User: A tyrosine sits among charged side chains on a helix of my target, endoribonuclease L-PSP from Propionispira. How does my minibinder meet it?

Target: MRLNQDEPVVHSDVIYISNQMSTFSPNLGEQTYKTLKQMEIKLDRHHSNKYNIIKVNIYVPNLDYWSSMKDCYQNFFGSAQPNNSIIPTYDEQAPISFEMVAKKMTYANC

Starting binder: SMEKLFKRALEEAREDVRVLGMSKEEYAERVEKAFEEDEDEAYDIIEPVLYKDVDGDEDEQEEYFKENKDELKEMFKEALKELLKEEN

Predicted complex (target, then binder):
Amino acid sequence: MRLNQDEPVVHSDVIYISNQMSTFSPNLGEQTYKTLKQMEIKLDRHHSNKYNIIKVNIYVPNLDYWSSMKDCYQNFFGSAQPNNSIIPTYDEQAPISFEMVAKKMTYANC
Amino acid sequence: SMEKLFKRALEEAREDVRVLGMSKEEYAERVEKAFEEDEDEAYDIIEPVLYKDVDGDEDEQEEYFKENKDELKEMFKEALKELLKEEN
């Protein structure tokens, strides 16, 4: 069974989304935004949006990576402001990972 | 309809410029270059425009993109012209 889990996992009204991005990108901010846009599309297809995210976990090899991502991450979320945790893995070979837990909108409209 | 996609494209372009913090001119150049030289990047840029208004799953929407790339390029180019007229 493949363990690449880019597809959302839905259980009741809760949506789990996981995406990865390479640490070797020349512009981690742009890659962060690209990744977050892809996750936003997944949320929308499952009747959620960035305002209904309960938690975001961001796994990085070390906190210097987060420093390069932070501005685009914050600009993307704007007023949504989901609770988040930046989690250093201390593994330079691991990709950067985003995990989101969100809930469905009631009576989804699109 | 292409008019609906145009409106979405303009909205998404405004968001891209805001989040990335680049000039509208630099953004427009990047989009045009992607459509000419990097189909995967072009799709990544336009996917948020397509996914609500083009029927089908992800594979069908990517196929729509590939089949209509020239028309979508011209539509996005018109959206970028409108973006460049807007004051900052």
């Amino acid at each position: 069974m493949r363990l690449n889990q880019d597809e959302p996992v839905v259980h009741s009204d809760v949506i789990y989304i996981s995406n990865q991005m390479s640490t070797f990108s020349p512009n981690l901010g742009e890659q962060t935004y690209k990744t977050l846009k892809q996750m936003e599309i997944k949320l929308d297809r499952h009747h959620s949006n960035k305002y209904n995210i309960i938690k975001v976990n961001i796994y990085v090899p070390n906190l210097d990576y987060w420093s390069s991502m932070k501005d685009c991450y914050q600009n993307f979320f704007g007023s949504a402001q989901p609770n988040n945790s930046i989690i250093p893995t201390y593994d330079e070979q691991a990709p950067i990972s985003f995990e989101m837990v969100a809930k469905k909108m009631t009576y989804a409209n699109c | 309809s292409m008019e609906k996609l145009f409106k979405r494209a303009l909205e998404e372009a405004r968001e891209d410029v805001r989040v990335l913090g680049m000039s509208k001119e630099e953004y427009a150049e990047r989009v045009e270059k992607a459509f000419e030289e990097d189909e995967d990047e072009a799709y990544d840029i336009i996917e948020p425009v397509l996914y609500k208004d083009v029927d089908g799953d992800e594979d069908e929407q990517e196929e729509y993109f590939k089949e209509n790339k020239d028309e979508l390029k011209e539509m996005f180019k018109e959206a970028l012209k409108e973006l460049l007229k807007e004051e900052n």

Model: Binder D16, V19 and L20 surround that tyrosine, target Y33, while binder Y51 lies farther along, against target I41 and D44. Every structure and binding effect here is computed, not measured.

User: Call the best design so far the parent sequence. Binder I46, in helix 3, has no lasting target contact. Does I46M hurt or help?

Model: It is predicted to help, and is kept. Methionine makes no lasting contact either. Binder E15 gains a salt bridge to target K37 but approaches like-charged E40, so the cause is unclear.

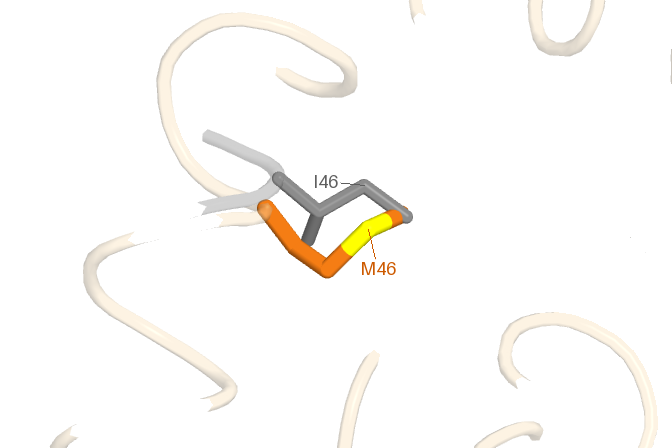
I46M, with no target residue near enough to draw; close-ups show old side chains gray, new ones orange and target residues blue. These views use one predicted model apiece and draw its polar contacts as dashes; the description keeps to bonds found in a majority of the models.

User: Binder L20, in helix 1, rests against target E30 and Y33. What happens with L20Y?

Model: Binding probably deteriorates sharply. Tyrosine keeps those neighbours, but binder V19 loses target F76 and binder D44 loses target K34. The larger ring may shift the binder.

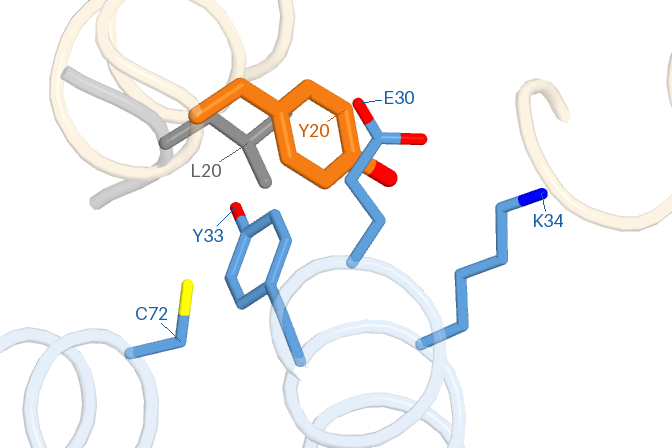
L20Y beside target E30, Y33, K34 and C72.

User: Binder Q61, in helix 4, hydrogen-bonds to target R45; binder K4, L50 and E74 lack lasting contacts. Would you expect K4N, L50F, Q61H and E74K together to help?

Model: Yes, they should, and all join the parent sequence. H61 only grazes target I41 and R45, binder G56's backbone hydrogen-bonds to R45, and binder K52 loses its salt bridge to target D44. No single swap can be credited.

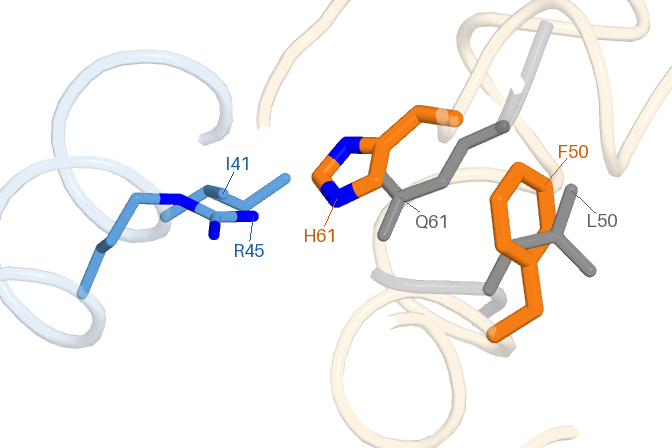
Q61H and L50F with target I41 and R45.

User: Binder R18 hydrogen-bonds to target N75's backbone. In helix 3, binder E47, P48 and Y51 touch target I41, with P48 also meeting K37. Is R18M, E47R, P48K plus Y51W better, worse or the same?

Model: Far worse, by prediction. M18 touches target N75 without the hydrogen bond, K48 leaves target I41, and W51 loses tyrosine's hydrogen bond to target D44. R47 nears target R45, possibly adding repulsion.

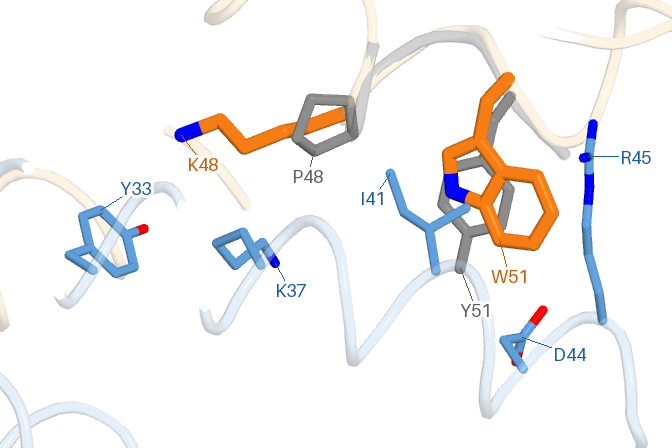
Y51W and P48K with target K37, I41, D44 and R45.

User: Binder E12 and D44 form salt bridges with target K37 and K34, respectively. Were the binder to carry E12K and D44E, plus E47L and Y51T over target I41, how would it fare?

Model: Likely far worse than the parent sequence. E44 keeps its bridge, L47 and T51 still touch target I41, and T51 hydrogen-bonds to target R45 instead of D44. K12 puts a positive charge against target K37, one plausible cost among several.

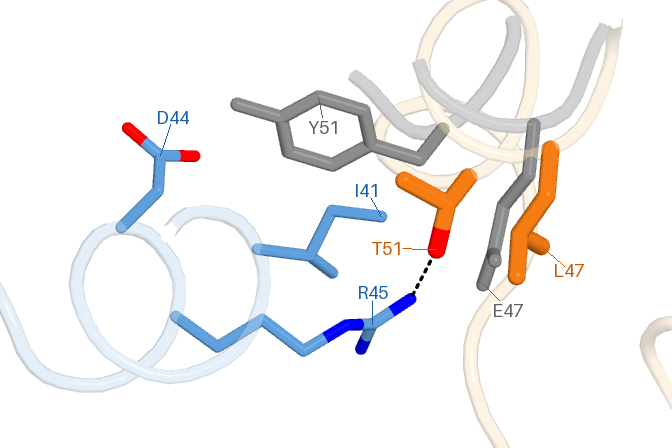
Y51T and E47L with target I41, D44 and R45.

User: Binder E15 pairs with target K37, and binder L20 touches target Y33. In the binder's loops, M22 grazes target E30 and G56 bonds to target R45. Can a design with E15D, L20Y, M22H and G56F out-bind the parent sequence?

Model: No, it is predicted to fall far short, with no reliable placement on the target. L20Y, already unfavorable alone, may contribute.

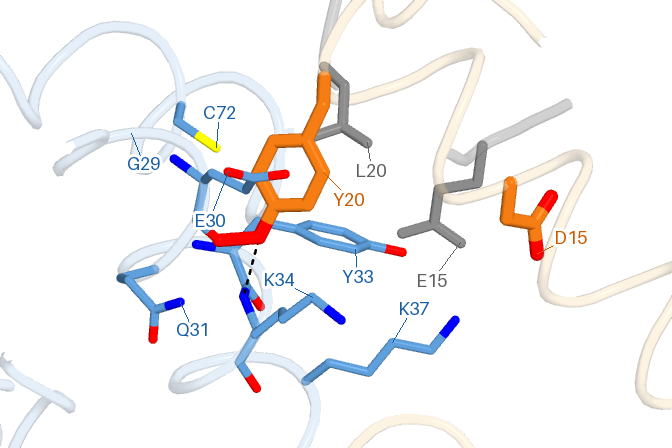
L20Y and E15D with target residues including E30, Y33 and K37.

User: Binder Y51 lies against target I41 and D44, hydrogen-bonding to the latter. Say whether Y51W alone hurts or helps.

Model: It hurts predicted binding greatly. Tryptophan touches target I41, D44 and R45 but lacks the hydrogen bond, suggesting that extra surface cannot replace tyrosine's hydroxyl.

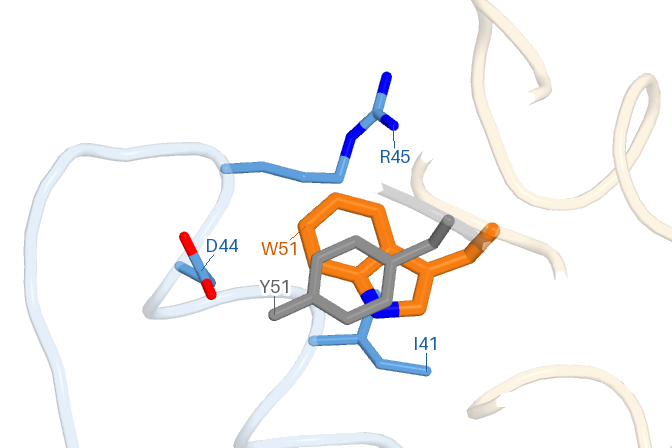
Y51W beside target I41, D44 and R45.

User: Binder G56 reaches target R45 through its backbone. What happens with G56Y?

Model: Binding probably stays level, and glycine remains. Tyrosine leans on that arginine, perhaps offsetting the lost hydrogen bond.

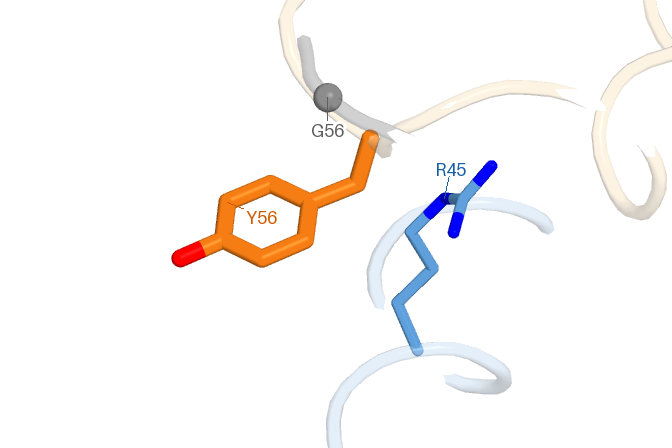
G56Y near target R45, with the old binder overlaid on the new pose.

User: Binder E12, in helix 1, pairs with target K37. Would you expect E12D to help?

Model: No, it should hinder engagement. Aspartate keeps the charge but loses the contact, probably because it is one carbon shorter. Binder D16 also replaces E15 in pairing with that lysine.

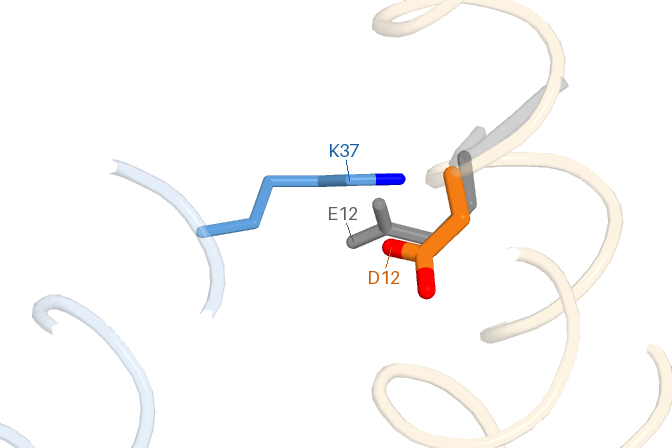
E12D near target K37.

User: Binder L20 covers target E30 and Y33. Is L20D better, worse or the same?

Model: Much worse in the prediction, which finds no dependable bound arrangement. Aspartate likely sacrifices nonpolar packing while repelling target E30.

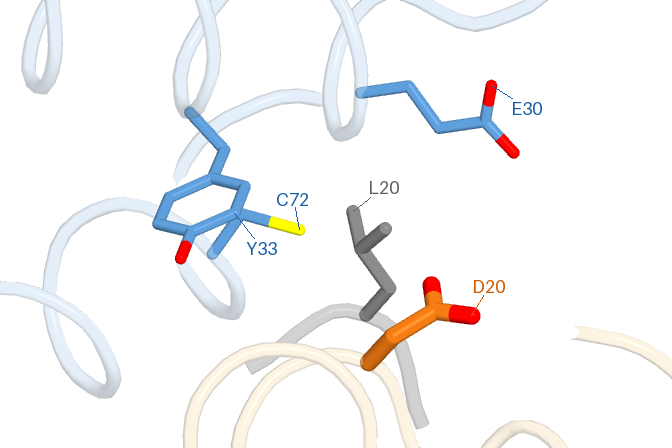
L20D overlaid on the earlier design's pose, with target E30, Y33 and C72.

User: Binder V19 nestles among target Y33, C72 and N75, its backbone hydrogen-bonding to N75. How would a design carrying V19F fare?

Model: Likely worse than the parent sequence. Phenylalanine still touches target Y33 and N75 but loses C72 and the hydrogen bond. The ring seems too bulky, and new backbone bonds from binder Y51 and V54 to target R45 apparently do not compensate.

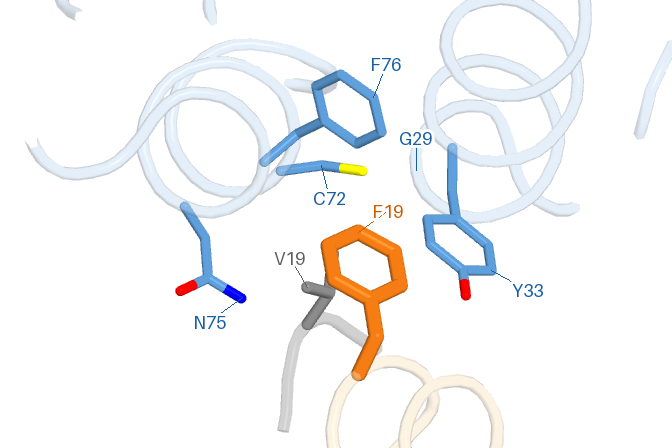
V19F among target G29, Y33, C72, N75 and F76.

User: Binder E12, V19, M22 and Y51 meet target K37, Y33, E30 and D44, respectively. Can E12K, V19I, M22K and Y51M together out-bind the parent sequence?

Model: No, the design is expected to fall far short, and cannot be placed with confidence. Charge reversal near target K37 and the missing tyrosine hydroxyl are suspects, though neither is isolated.

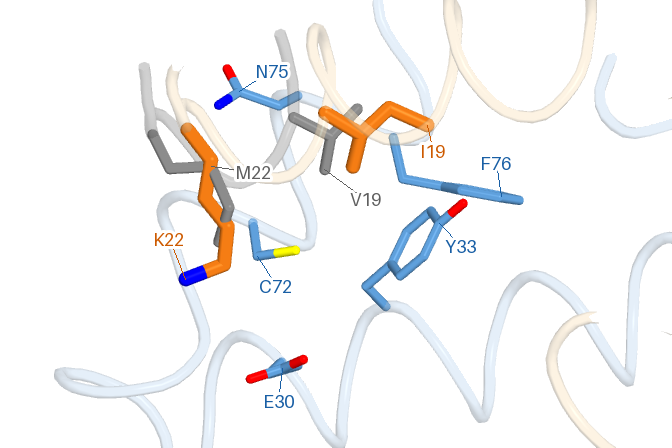
V19I and M22K with target E30, Y33, C72, N75 and F76.

User: Back at binder Y51, against target I41 and D44, say whether Y51V hurts or helps.

Model: It hurts modelled binding badly. Valine only brushes target I41 and loses D44. Together with Y51W, this suggests the position needs both reach and a well-placed hydrogen-bond donor.

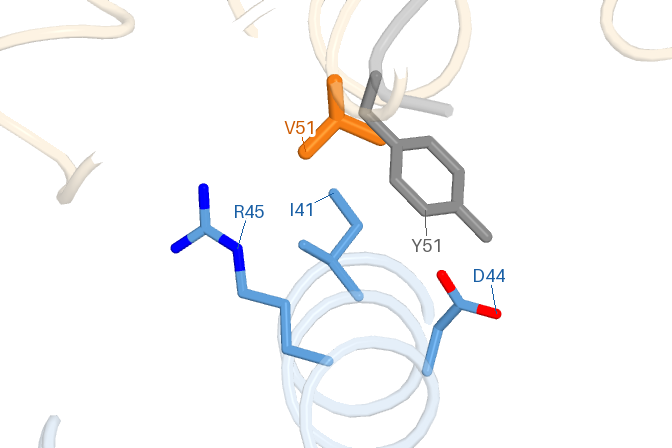
Y51V beside target I41, D44 and R45.

User: Binder R30, in helix 2, forms a salt bridge with target E30. What happens with R30Y?

Model: Binding probably deteriorates greatly. Tyrosine touches and hydrogen-bonds to that glutamate, but a neutral donor seems a poor substitute for a positive charge. Binder D57 also nears like-charged target E7.

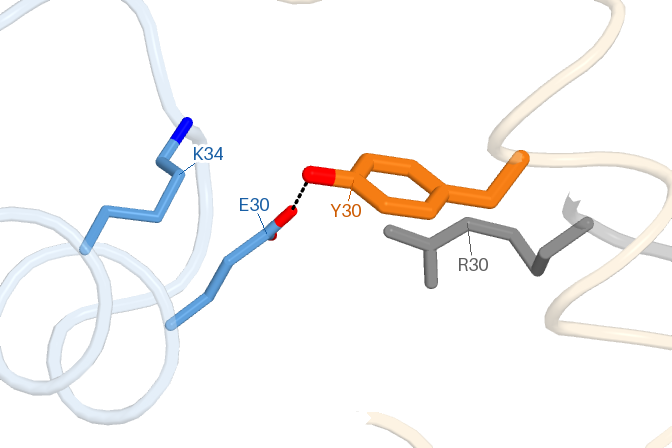
R30Y beside target E30 and K34.

User: Binder A13, in helix 1, makes no persistent target contact. Would you expect A13L to help?

Model: Yes, it should, and it enters the parent sequence. Leucine makes no persistent contact either, while binder D16 takes over from E15 in pairing with target K37. Leucine might steady the helix, but the contacts do not establish why it helps.

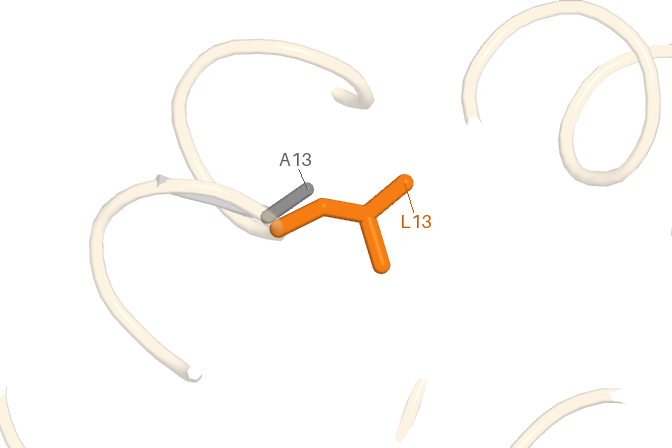
A13L, with no target residue near enough to draw.

User: Binder E15 grazes target Y33, and binder D16 bonds to target Y33 and K37. Binder K52 brushes target D44, and binder H61 now hydrogen-bonds to target R45. Is E15W, D16E, K52R plus H61Q better, worse or the same?

Model: Far worse, as computed. W15 reaches target F76 and R52 pairs with target D44, but E16 loses target K37 and Q61 merely skims target R45. Binder R18 loses its bond to target N75, and binder V19 leaves target C72. Helix 1 may be displaced, though blame cannot be assigned to one swap.

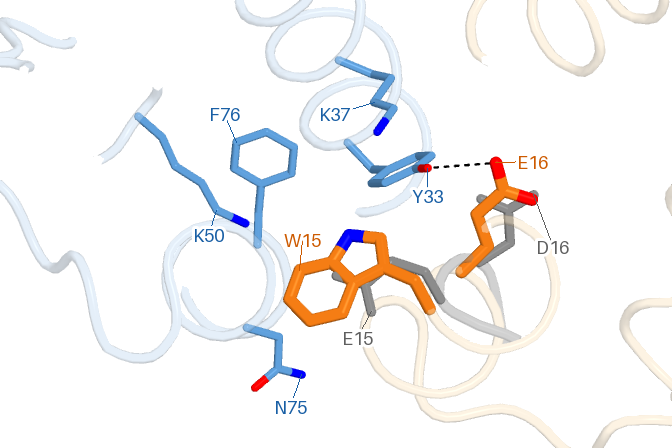
D16E and E15W with target Y33, K37, K50, N75 and F76.

User: Which design is best overall, and what does this target want?

Model: The best carries K4N, A13L, I46M, L50F, Q61H and E74K. It is predicted to bind far better than the start, with a confidently modelled interface.

Final binder: SMENLFKRALEELREDVRVLGMSKEEYAERVEKAFEEDEDEAYDIMEPVFYKDVDGDEDEHEEYFKENKDELKKMFKEALKELLKEEN

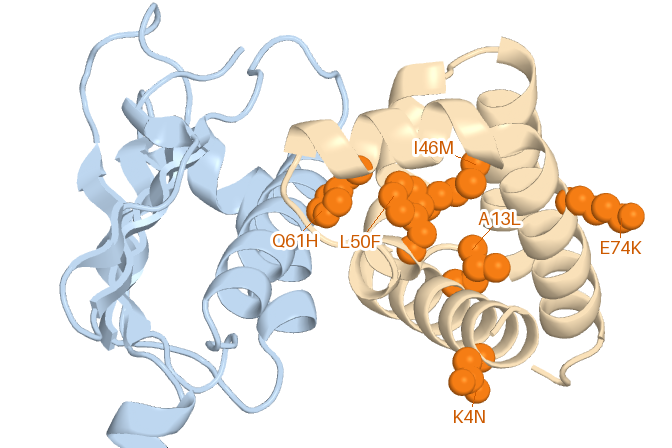
The final complex, with the target pale blue, the binder pale orange and side chains changed from the start as orange spheres.

Around target Y33, the predictions favor binder D16 for hydrogen bonding and modest nonpolar side chains at 19 and 20, with binder R18 and V19 hydrogen-bonding to target N75. Over target I41 and D44, they favor tyrosine at binder 51, with binder E47 packing nearby and binder H61 reaching target R45. They also favor complementary charges: binder R30 for target E30, binder D44 for target K34, and acids that reach target K37.

They disfavor aromatic bulk at binder 19 or 20, an acid at 20, a shorter acid at 12, and replacing R30 or Y51. The single swaps that improve predicted binding put larger nonpolar side chains at binder 13 and 46, away from direct contact, leaving the interface residues in place.